Designing a minibinder for a Bacillaceae glutaredoxin domain-containing protein

The target is a glutaredoxin domain-containing protein from Bacillaceae.

Target sequence: MDKEILVYSSNNCSFCAKLKSWLDENNIPYINRDIDVPEIQKEFEKFNIYGIPVIFITDKNTKKTTRIVGFQPDAIKQVLEL

Starting binder sequence: DEEEEEELKIMLEVIEEFLEKDRDRLPKDPKQAFLTAMGYLYVKYDDPELVESLAPRLLNKVKEFYKNQ

This is the structural model for those sequences.
């Protein structure tokens, strides 16, 4: 896959679980950063994003990063060209 | 603004209903519950700028919910 996928999530978040299950079911590899960990929470706060889950999709060729907040599978499909 | 206040009231009702449904599974930190609820609002309302503008007041509602537990 020519996209890099990073997910900020919490284990206490039902939509976060849905996003991760959806990615797994579609065989989409991703890196999860668990905001339940204090260091990761501080990192996430610097983005000034007021919701989770957050998925960052970076195109390896263009280096463009797309941010999607909340569980939005149709938006993810569009960015991934599925 | 009266229209903005009406939208806030609707969003506050949505958040309270969301928190009530997950009451048994709520995190100890109200900020984490807030982030989860806001993720839901982003999907439910196709107006992210409005959601973000009201975020501080929505956070206060979540804190009040936790205070009344």
């Amino acid at each position: 896959m020519d996209k890099e996928i990073l997910v900020y999530s919490s284990n206490n978040c039902s939509f976060c679980a849905k996003l991760k299950s959806w990615l797994d079911e579609n065989n989409i590899p991703y890196i999860n950063r668990d905001i339940d960990v204090p260091e990761i929470q501080k990192e996430f706060e610097k983005f000034n994003i007021y919701g989770i889950p957050v998925i960052f999709i970076t195109d390896k060729n263009t280096k463009k990063t797309t941010r999607i907040v909340g569980f939005q599978p149709d938006a993810i499909k569009q960015v991934l060209e599925l | 603004d009266e229209e903005e206040e009406e939208e806030l009231k609707i969003m506050l009702e949505v958040i309270e209903e969301f928190l009530e449904k997950d009451r048994d599974r709520l995190p100890k930190d109200p900020k984490q519950a807030f982030l989860t609820a806001m993720g839901y609002l982003y999907v439910k309302y196709d107006d992210p700028e409005l959601v973000e503008s009201l975020a501080p007041r929505l956070l206060n509602k979540v804190k009040e919910f936790y205070k009344n537990q």

Every structure and binding effect described here is computed, and none has been measured.

1. What does Q32S/L35V do to the starting design? Prediction: It diminishes binding. Both substitutions shorten side chains in binder helix 2, but neither sequence can be placed reliably on the target, so contacts cannot explain the difference. The starting sequence remains the working design.

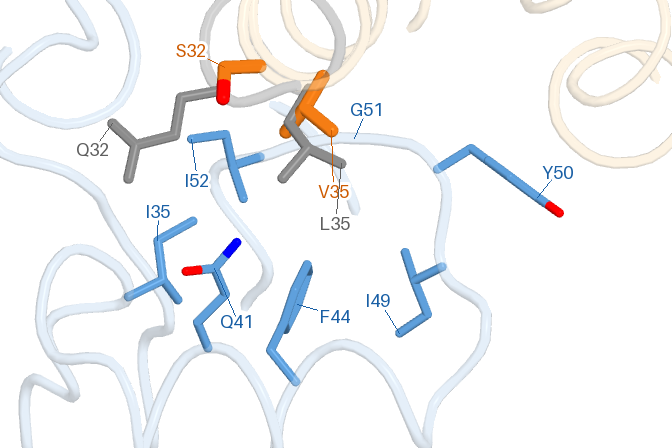
Q32S/L35V near target I35, Q41, Y50 and I52, with old side chains in gray, new ones in orange and target residues in blue. Only one of the repeated predictions is pictured each time, with dashes for its possible hydrogen bonds; the discussion ignores those that don't recur across predictions.

2. How does L41V, also in helix 2, fare? Prediction: It scores above the working design and is carried forward. The binder now has a credible placement on the target, yet its V41 makes no consistent contact there. The benefit may be indirect, perhaps through the way the smaller side chain fits among the binder's helices.

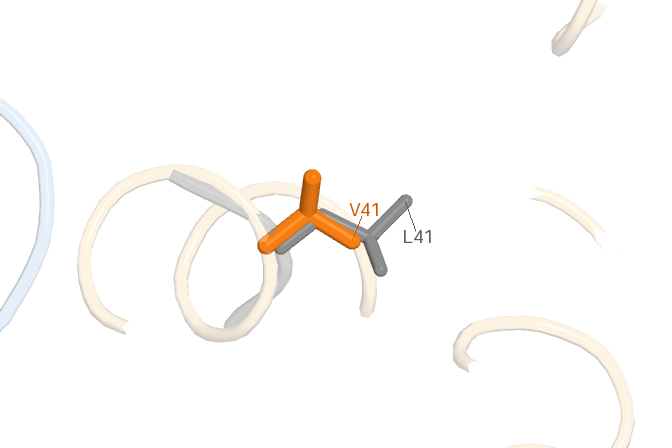
L41V, with no target residue near enough to be drawn.

3. What follows from M38F/G39M? Prediction: Affinity falls steeply, and the pair is dropped. In the working design, M38 rests against target Y50, while G39 grazes target G51, I52 and G70. The variant has no dependable binding arrangement. Glycine may let helix 2 approach these target loops more closely than methionine could, although the rigid ring at 38 may also be responsible.

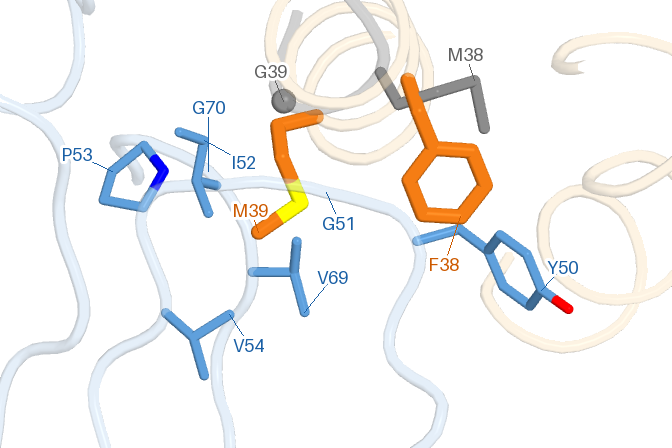
M38F/G39M laid onto the earlier design's pose, beside target Y50, G51, I52 and G70.

4. What about M38R alone? Prediction: It is strongly deleterious, so M38 stays. Arginine puts a charge where the binder's methionine lay against target Y50, and the complex is no longer modelled with confidence. This suggests that the spot beside the tyrosine ring suits a flexible, nonpolar side chain.

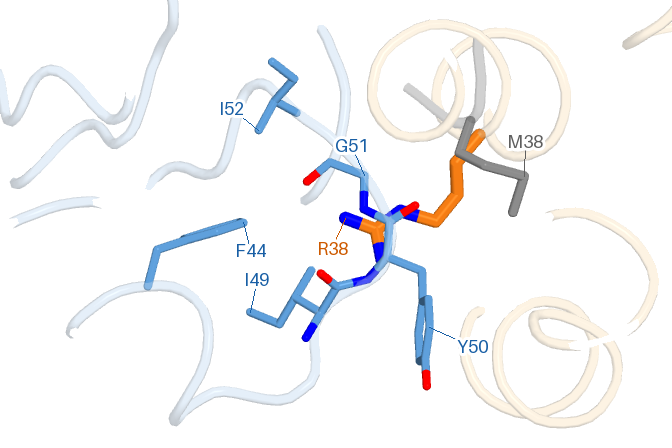
M38R superimposed on the earlier pose, with target F44, I49, Y50, G51 and I52.

5. How does K31R/V43I/E52M compare with the working design? Prediction: It scores far below and is set aside. Binder K31 and E52 form salt bridges with target E45 and R67, respectively, and binder V43 sits against target G70 and Q72. The variant's placement is uncertain. Losing the charge at 52, in helix 3, is a plausible cost, as is crowding at 43, but the effects cannot be separated.

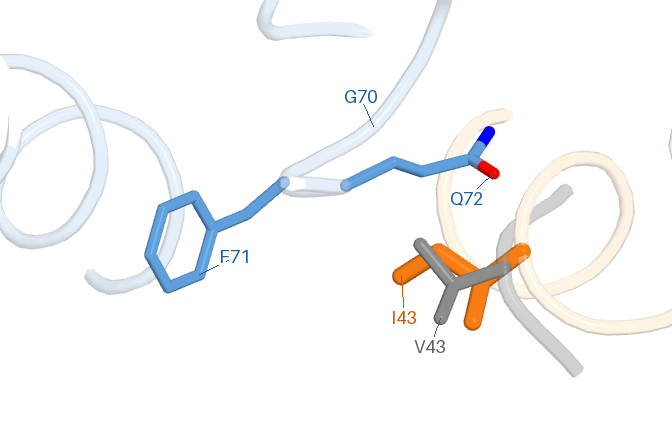
V43I overlaid on the earlier pose, next to target G70, F71 and Q72.

6. What is the effect of Q32R/L35I? Prediction: It boosts binding, and both substitutions enter the working design. Binder Q32 only brushes target I35 and Q41, whereas R32 lies against target I35, hydrogen-bonds to S10 and forms a salt bridge with D36. At binder position 35, isoleucine keeps leucine's packing against target Y50, G51 and I52 and its backbone hydrogen bond with I52. Elsewhere, binder L59 meets target Y50, while binder F18 and K31 lose their contacts with target F15 and E45. The contacts point toward arginine, though it is not tested alone.

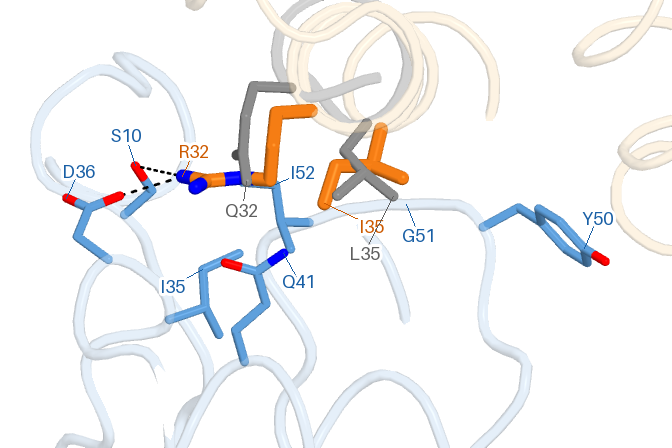
Q32R/L35I among target S10, I35, D36, Y50 and I52.

7. Where does Y42M/E52Y lead? Prediction: Affinity drops sharply, and the working design stands. Binder Y42 contacts target V69, and binder E52 pairs with target R67. Without that ring and that negative charge, the binder finds no convincing position, and either loss could matter.

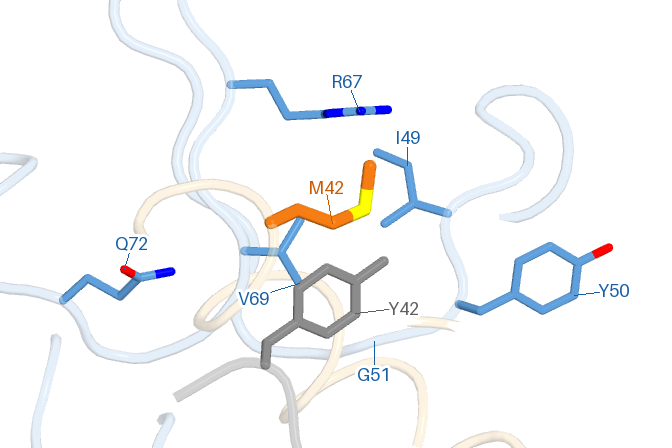
Y42M placed on the earlier pose, near target Y50, G51, R67 and V69.

8. What happens with M38A/Y42L/L59A? Prediction: Binding is greatly diminished, and none of the three is kept. Binder M38 and L59 both lean on target Y50, and binder Y42 on target V69. Shrinking all three probably removes much of the nonpolar contact surface, though the variant's placement is too uncertain to show this.

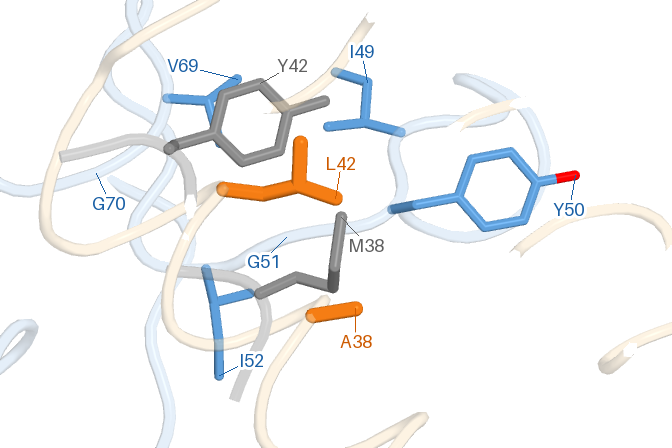
M38A/Y42L laid over the earlier pose, with target Y50, G51, I52 and V69.

9. How does the design respond to R32M/M38Q? Prediction: The pair is highly deleterious and is discarded. No reliable complex emerges. Methionine cannot reproduce the salt bridge from binder R32 to target D36, and glutamine puts a polar amide where binder M38 met target Y50. Each site may be losing the chemistry that suits it.

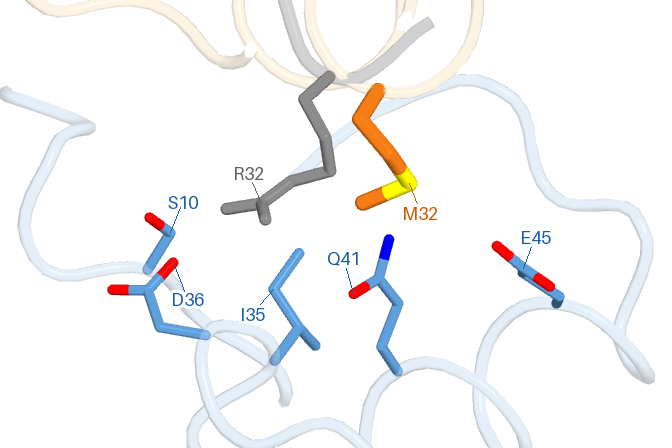
R32M beside target S10, I35, D36, Q41 and E45.

10. What does P48D do in helix 3? Prediction: Affinity rises, and D48 joins the working design. Proline has no lasting target contact, while aspartate forms a salt bridge with target R67, already the partner of binder E52. Binder R32 trades its hydrogen bond to target S10 for bonds to Q41 and the I35 backbone, and binder Y42 gains one to the target Y50 backbone. Binder F34 and V43 lose packing against target Y50 and F71, respectively. The added charge pair is a likely reason for the gain, though removing proline could also adjust the helix.

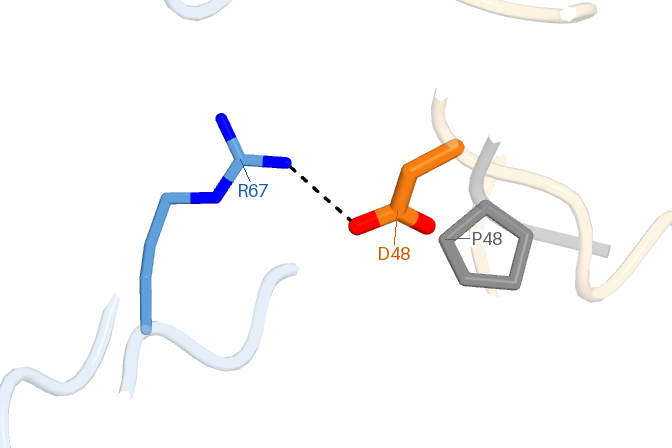
P48D with target R67.

11. What comes of F34A? Prediction: It scores below the working design, which keeps F34. The phenylalanine only skims target Y50, and alanine makes no stable contact, although binder L59 now packs against that tyrosine. So light a contact hardly explains the decline, and the ring may also support the binder's own fold.

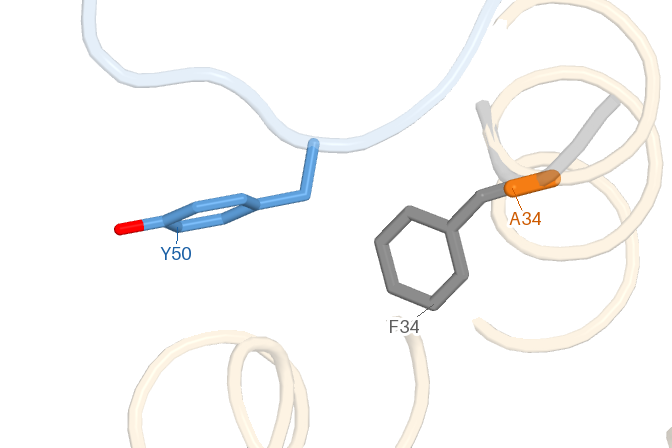
F34A next to target Y50.

12. How does R25H/R32H/A55P turn out? Prediction: It severely diminishes binding and is not retained. Beforehand, binder loop residue R25 lightly touches target N12, binder R32 engages target I35, D36 and Q41, and binder A55 abuts target Y50. Afterward, the binder cannot be placed with confidence. Histidine is shorter than arginine and mostly uncharged, and proline may distort helix 3, so several causes are possible.

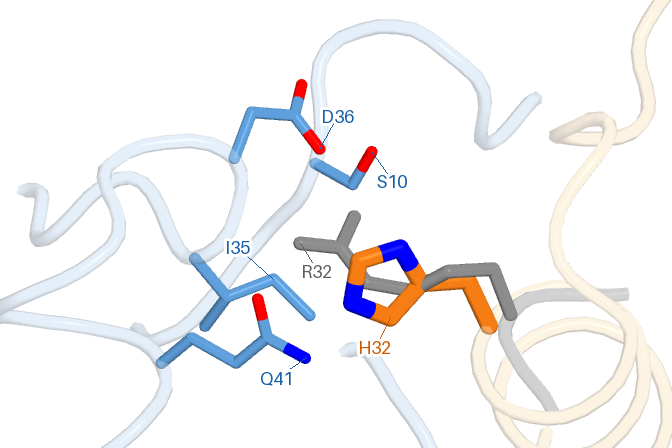
R32H near target S10, I35, D36 and Q41.

13. What is expected of P27T/G39Y/E52W? Prediction: It scores far below the working design and is abandoned. The substitutions affect binder P27 against target N12, G39 beside target G51, I52 and G70, and E52 against target Y50 and R67. The variant lacks a well-defined bound position. A ring at 39 may not fit, and tryptophan at 52 cannot supply the salt bridge.

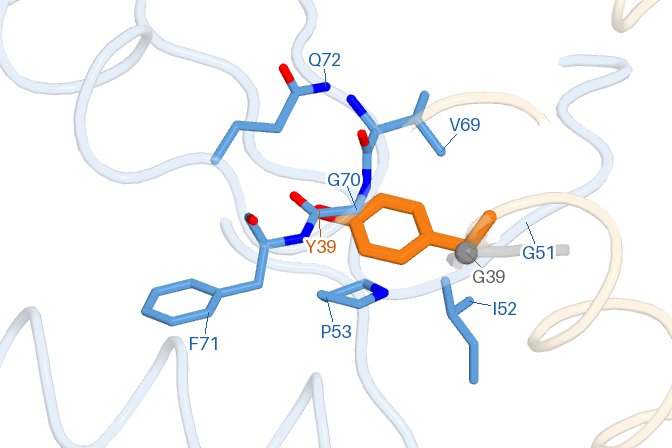
G39Y set onto the earlier pose, among target G51, I52, P53, V69 and G70.

14. And G39R/V43M/E52N? Prediction: Affinity falls a long way, leaving the working design as it is. Longer side chains replace binder G39 and V43, both close to target G70, and asparagine removes a charge facing target R67. With no trustworthy model of the complex, crowding and the lost salt bridge remain inferences.

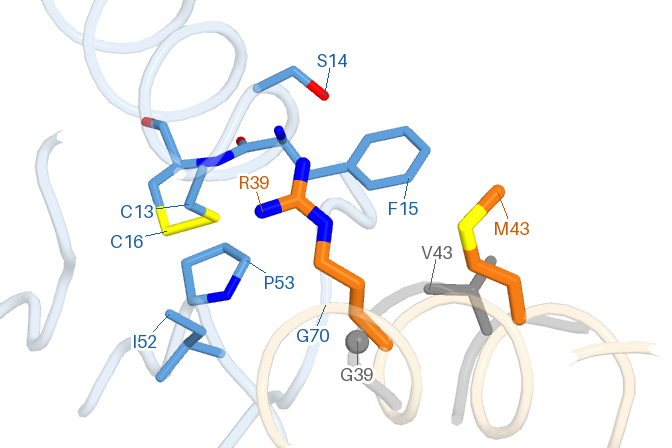
G39R/V43M overlaid on the earlier pose, near target C13, F15, I52, P53 and G70.

15. What does R32Y do by itself? Prediction: It is strongly deleterious, and R32 is retained. Tyrosine still packs against target I35 and hydrogen-bonds to its backbone and to target Q41. It even adds packing against Q41, while binder F34 settles onto target Y50. The salt bridge with target D36 is missing, however, which suggests that charge pairing is worth more here than extra packing.

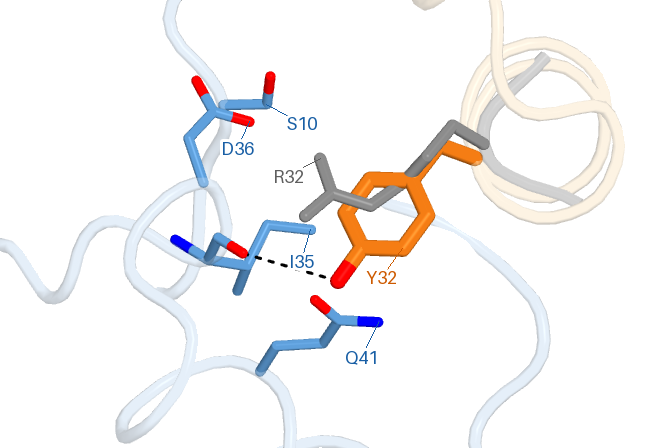
R32Y with target S10, I35, D36 and Q41.

16. How is binding affected by Y42K/E52Q? Prediction: It is sharply diminished, and the pair is left behind. Binder Y42 covers target Y50, G51 and V69 and hydrogen-bonds to the Y50 backbone, while binder E52 meets target Y50 and R67. The variant has no clear docking arrangement. Losing the ring may hurt, as may adding a positive charge and removing a negative one near the target's arginine.

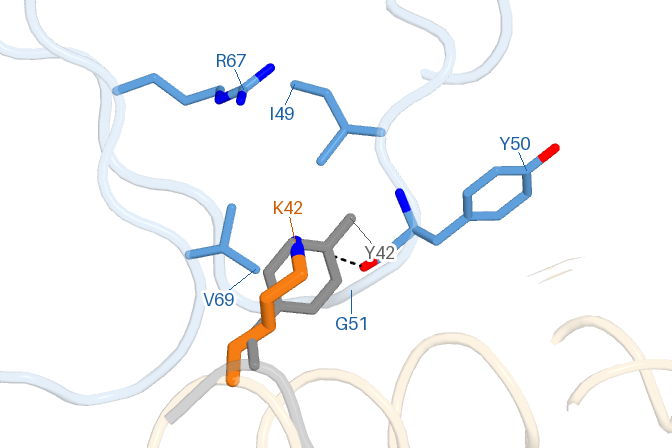
Y42K beside target I49, Y50, G51, R67 and V69.

17. Where does I35L/P56D stand? Prediction: It scores below the working design and is not adopted. Leucine at binder position 35 preserves the contacts with target Y50, G51 and I52. In helix 3, P56 presses against target Y50, whereas aspartate scarcely reaches it. That weakened nonpolar contact is a plausible cause, though P56D is not tried alone.

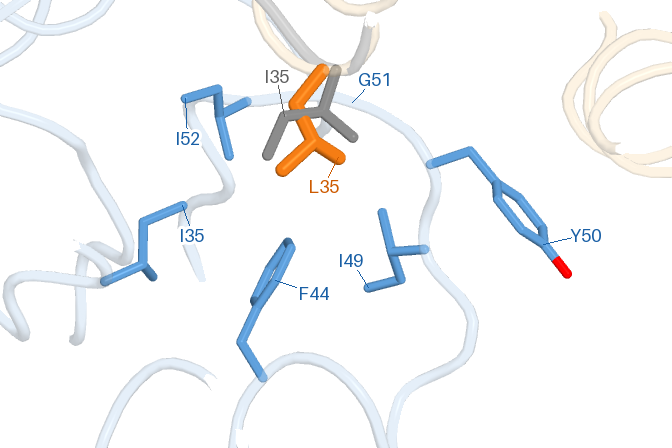
Binder I35L among target I35, F44, Y50, G51 and I52.

18. What results from K31M/V43I/D46E? Prediction: Affinity falls markedly, so the working design is unchanged. Binder position 31 exchanges a salt bridge with target E45, present again in the working design, for packing against target Y50. Position 43 shifts from target G70 and Q72 to F15 and F71, and loop position 46 loses its faint contact with target Q72. Binder R32 and Y42 also lose their hydrogen bonds to the target. The new nonpolar contacts apparently fail to offset the disrupted polar ones.

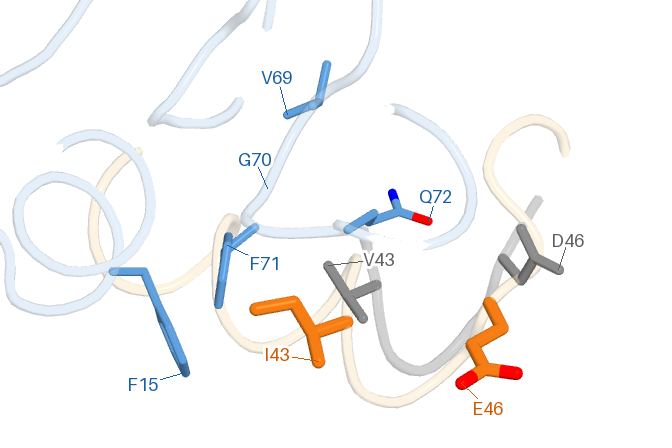
V43I/D46E near target F15, V69, G70, F71 and Q72.

19. What does F18I/I35L/T36N bring? Prediction: It is beneficial, and all three substitutions are kept. Binder N36 preserves threonine's packing against target C13 and adds a hydrogen bond to the target N12 backbone. Binder L35 makes the same contacts as isoleucine, and position 18, in helix 1, gives up a marginal contact with target F15. Binder F34 and V43 gain packing against target Y50 and F15, respectively, while binder P27 leaves target N12 and R32 loses its hydrogen bonds to target I35 and Q41. The asparagine's new bond may contribute, but no substitution can be credited alone.

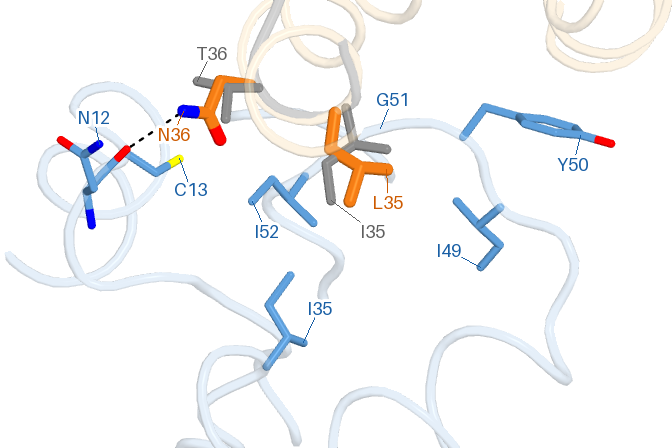
I35L/T36N with target N12, C13, Y50, G51 and I52.

The best design overall comes from trial 19. It carries F18I/Q32R/T36N/L41V/P48D relative to the start, with position 35 back at its original leucine. It scores far above the starting design, and its interface is predicted with confidence.

Final binder sequence: DEEEEEELKIMLEVIEEILEKDRDRLPKDPKRAFLNAMGYVYVKYDDDELVESLAPRLLNKVKEFYKNQ

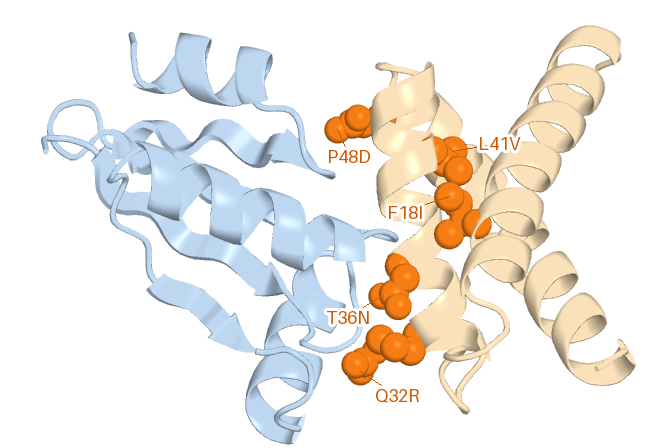
The whole final complex, with the target in pale blue, the binder in pale orange and side chains that differ from the start as orange spheres.

What does this target want from a binder? The predictions favor a largely nonpolar surface around target Y50, supplied by binder F34, L35, M38 and Y42 in helix 2 and A55 in helix 3. Position 35 accepts leucine or isoleucine, both of which keep the backbone hydrogen bond with target I52. Tyrosine at 42 combines ring packing with a hydrogen bond to the target backbone. Binder Y40 and V43 cover target F15, and a small amide at 36 reaches target N12 and C13.

They also favor complementary charges around that surface: arginine at binder position 32 for target D36, and acidic side chains at 48 and 52 for target R67. Valine is preferred to leucine at binder position 41, despite having no regular target contact.

The clearest things to avoid, each predicted to be deleterious alone, are arginine at binder position 38, tyrosine at 32 and alanine at 34. The predictions also disfavor every variant that enlarges binder G39 or V43 or replaces Y42 or E52, although those substitutions are only tried alongside others.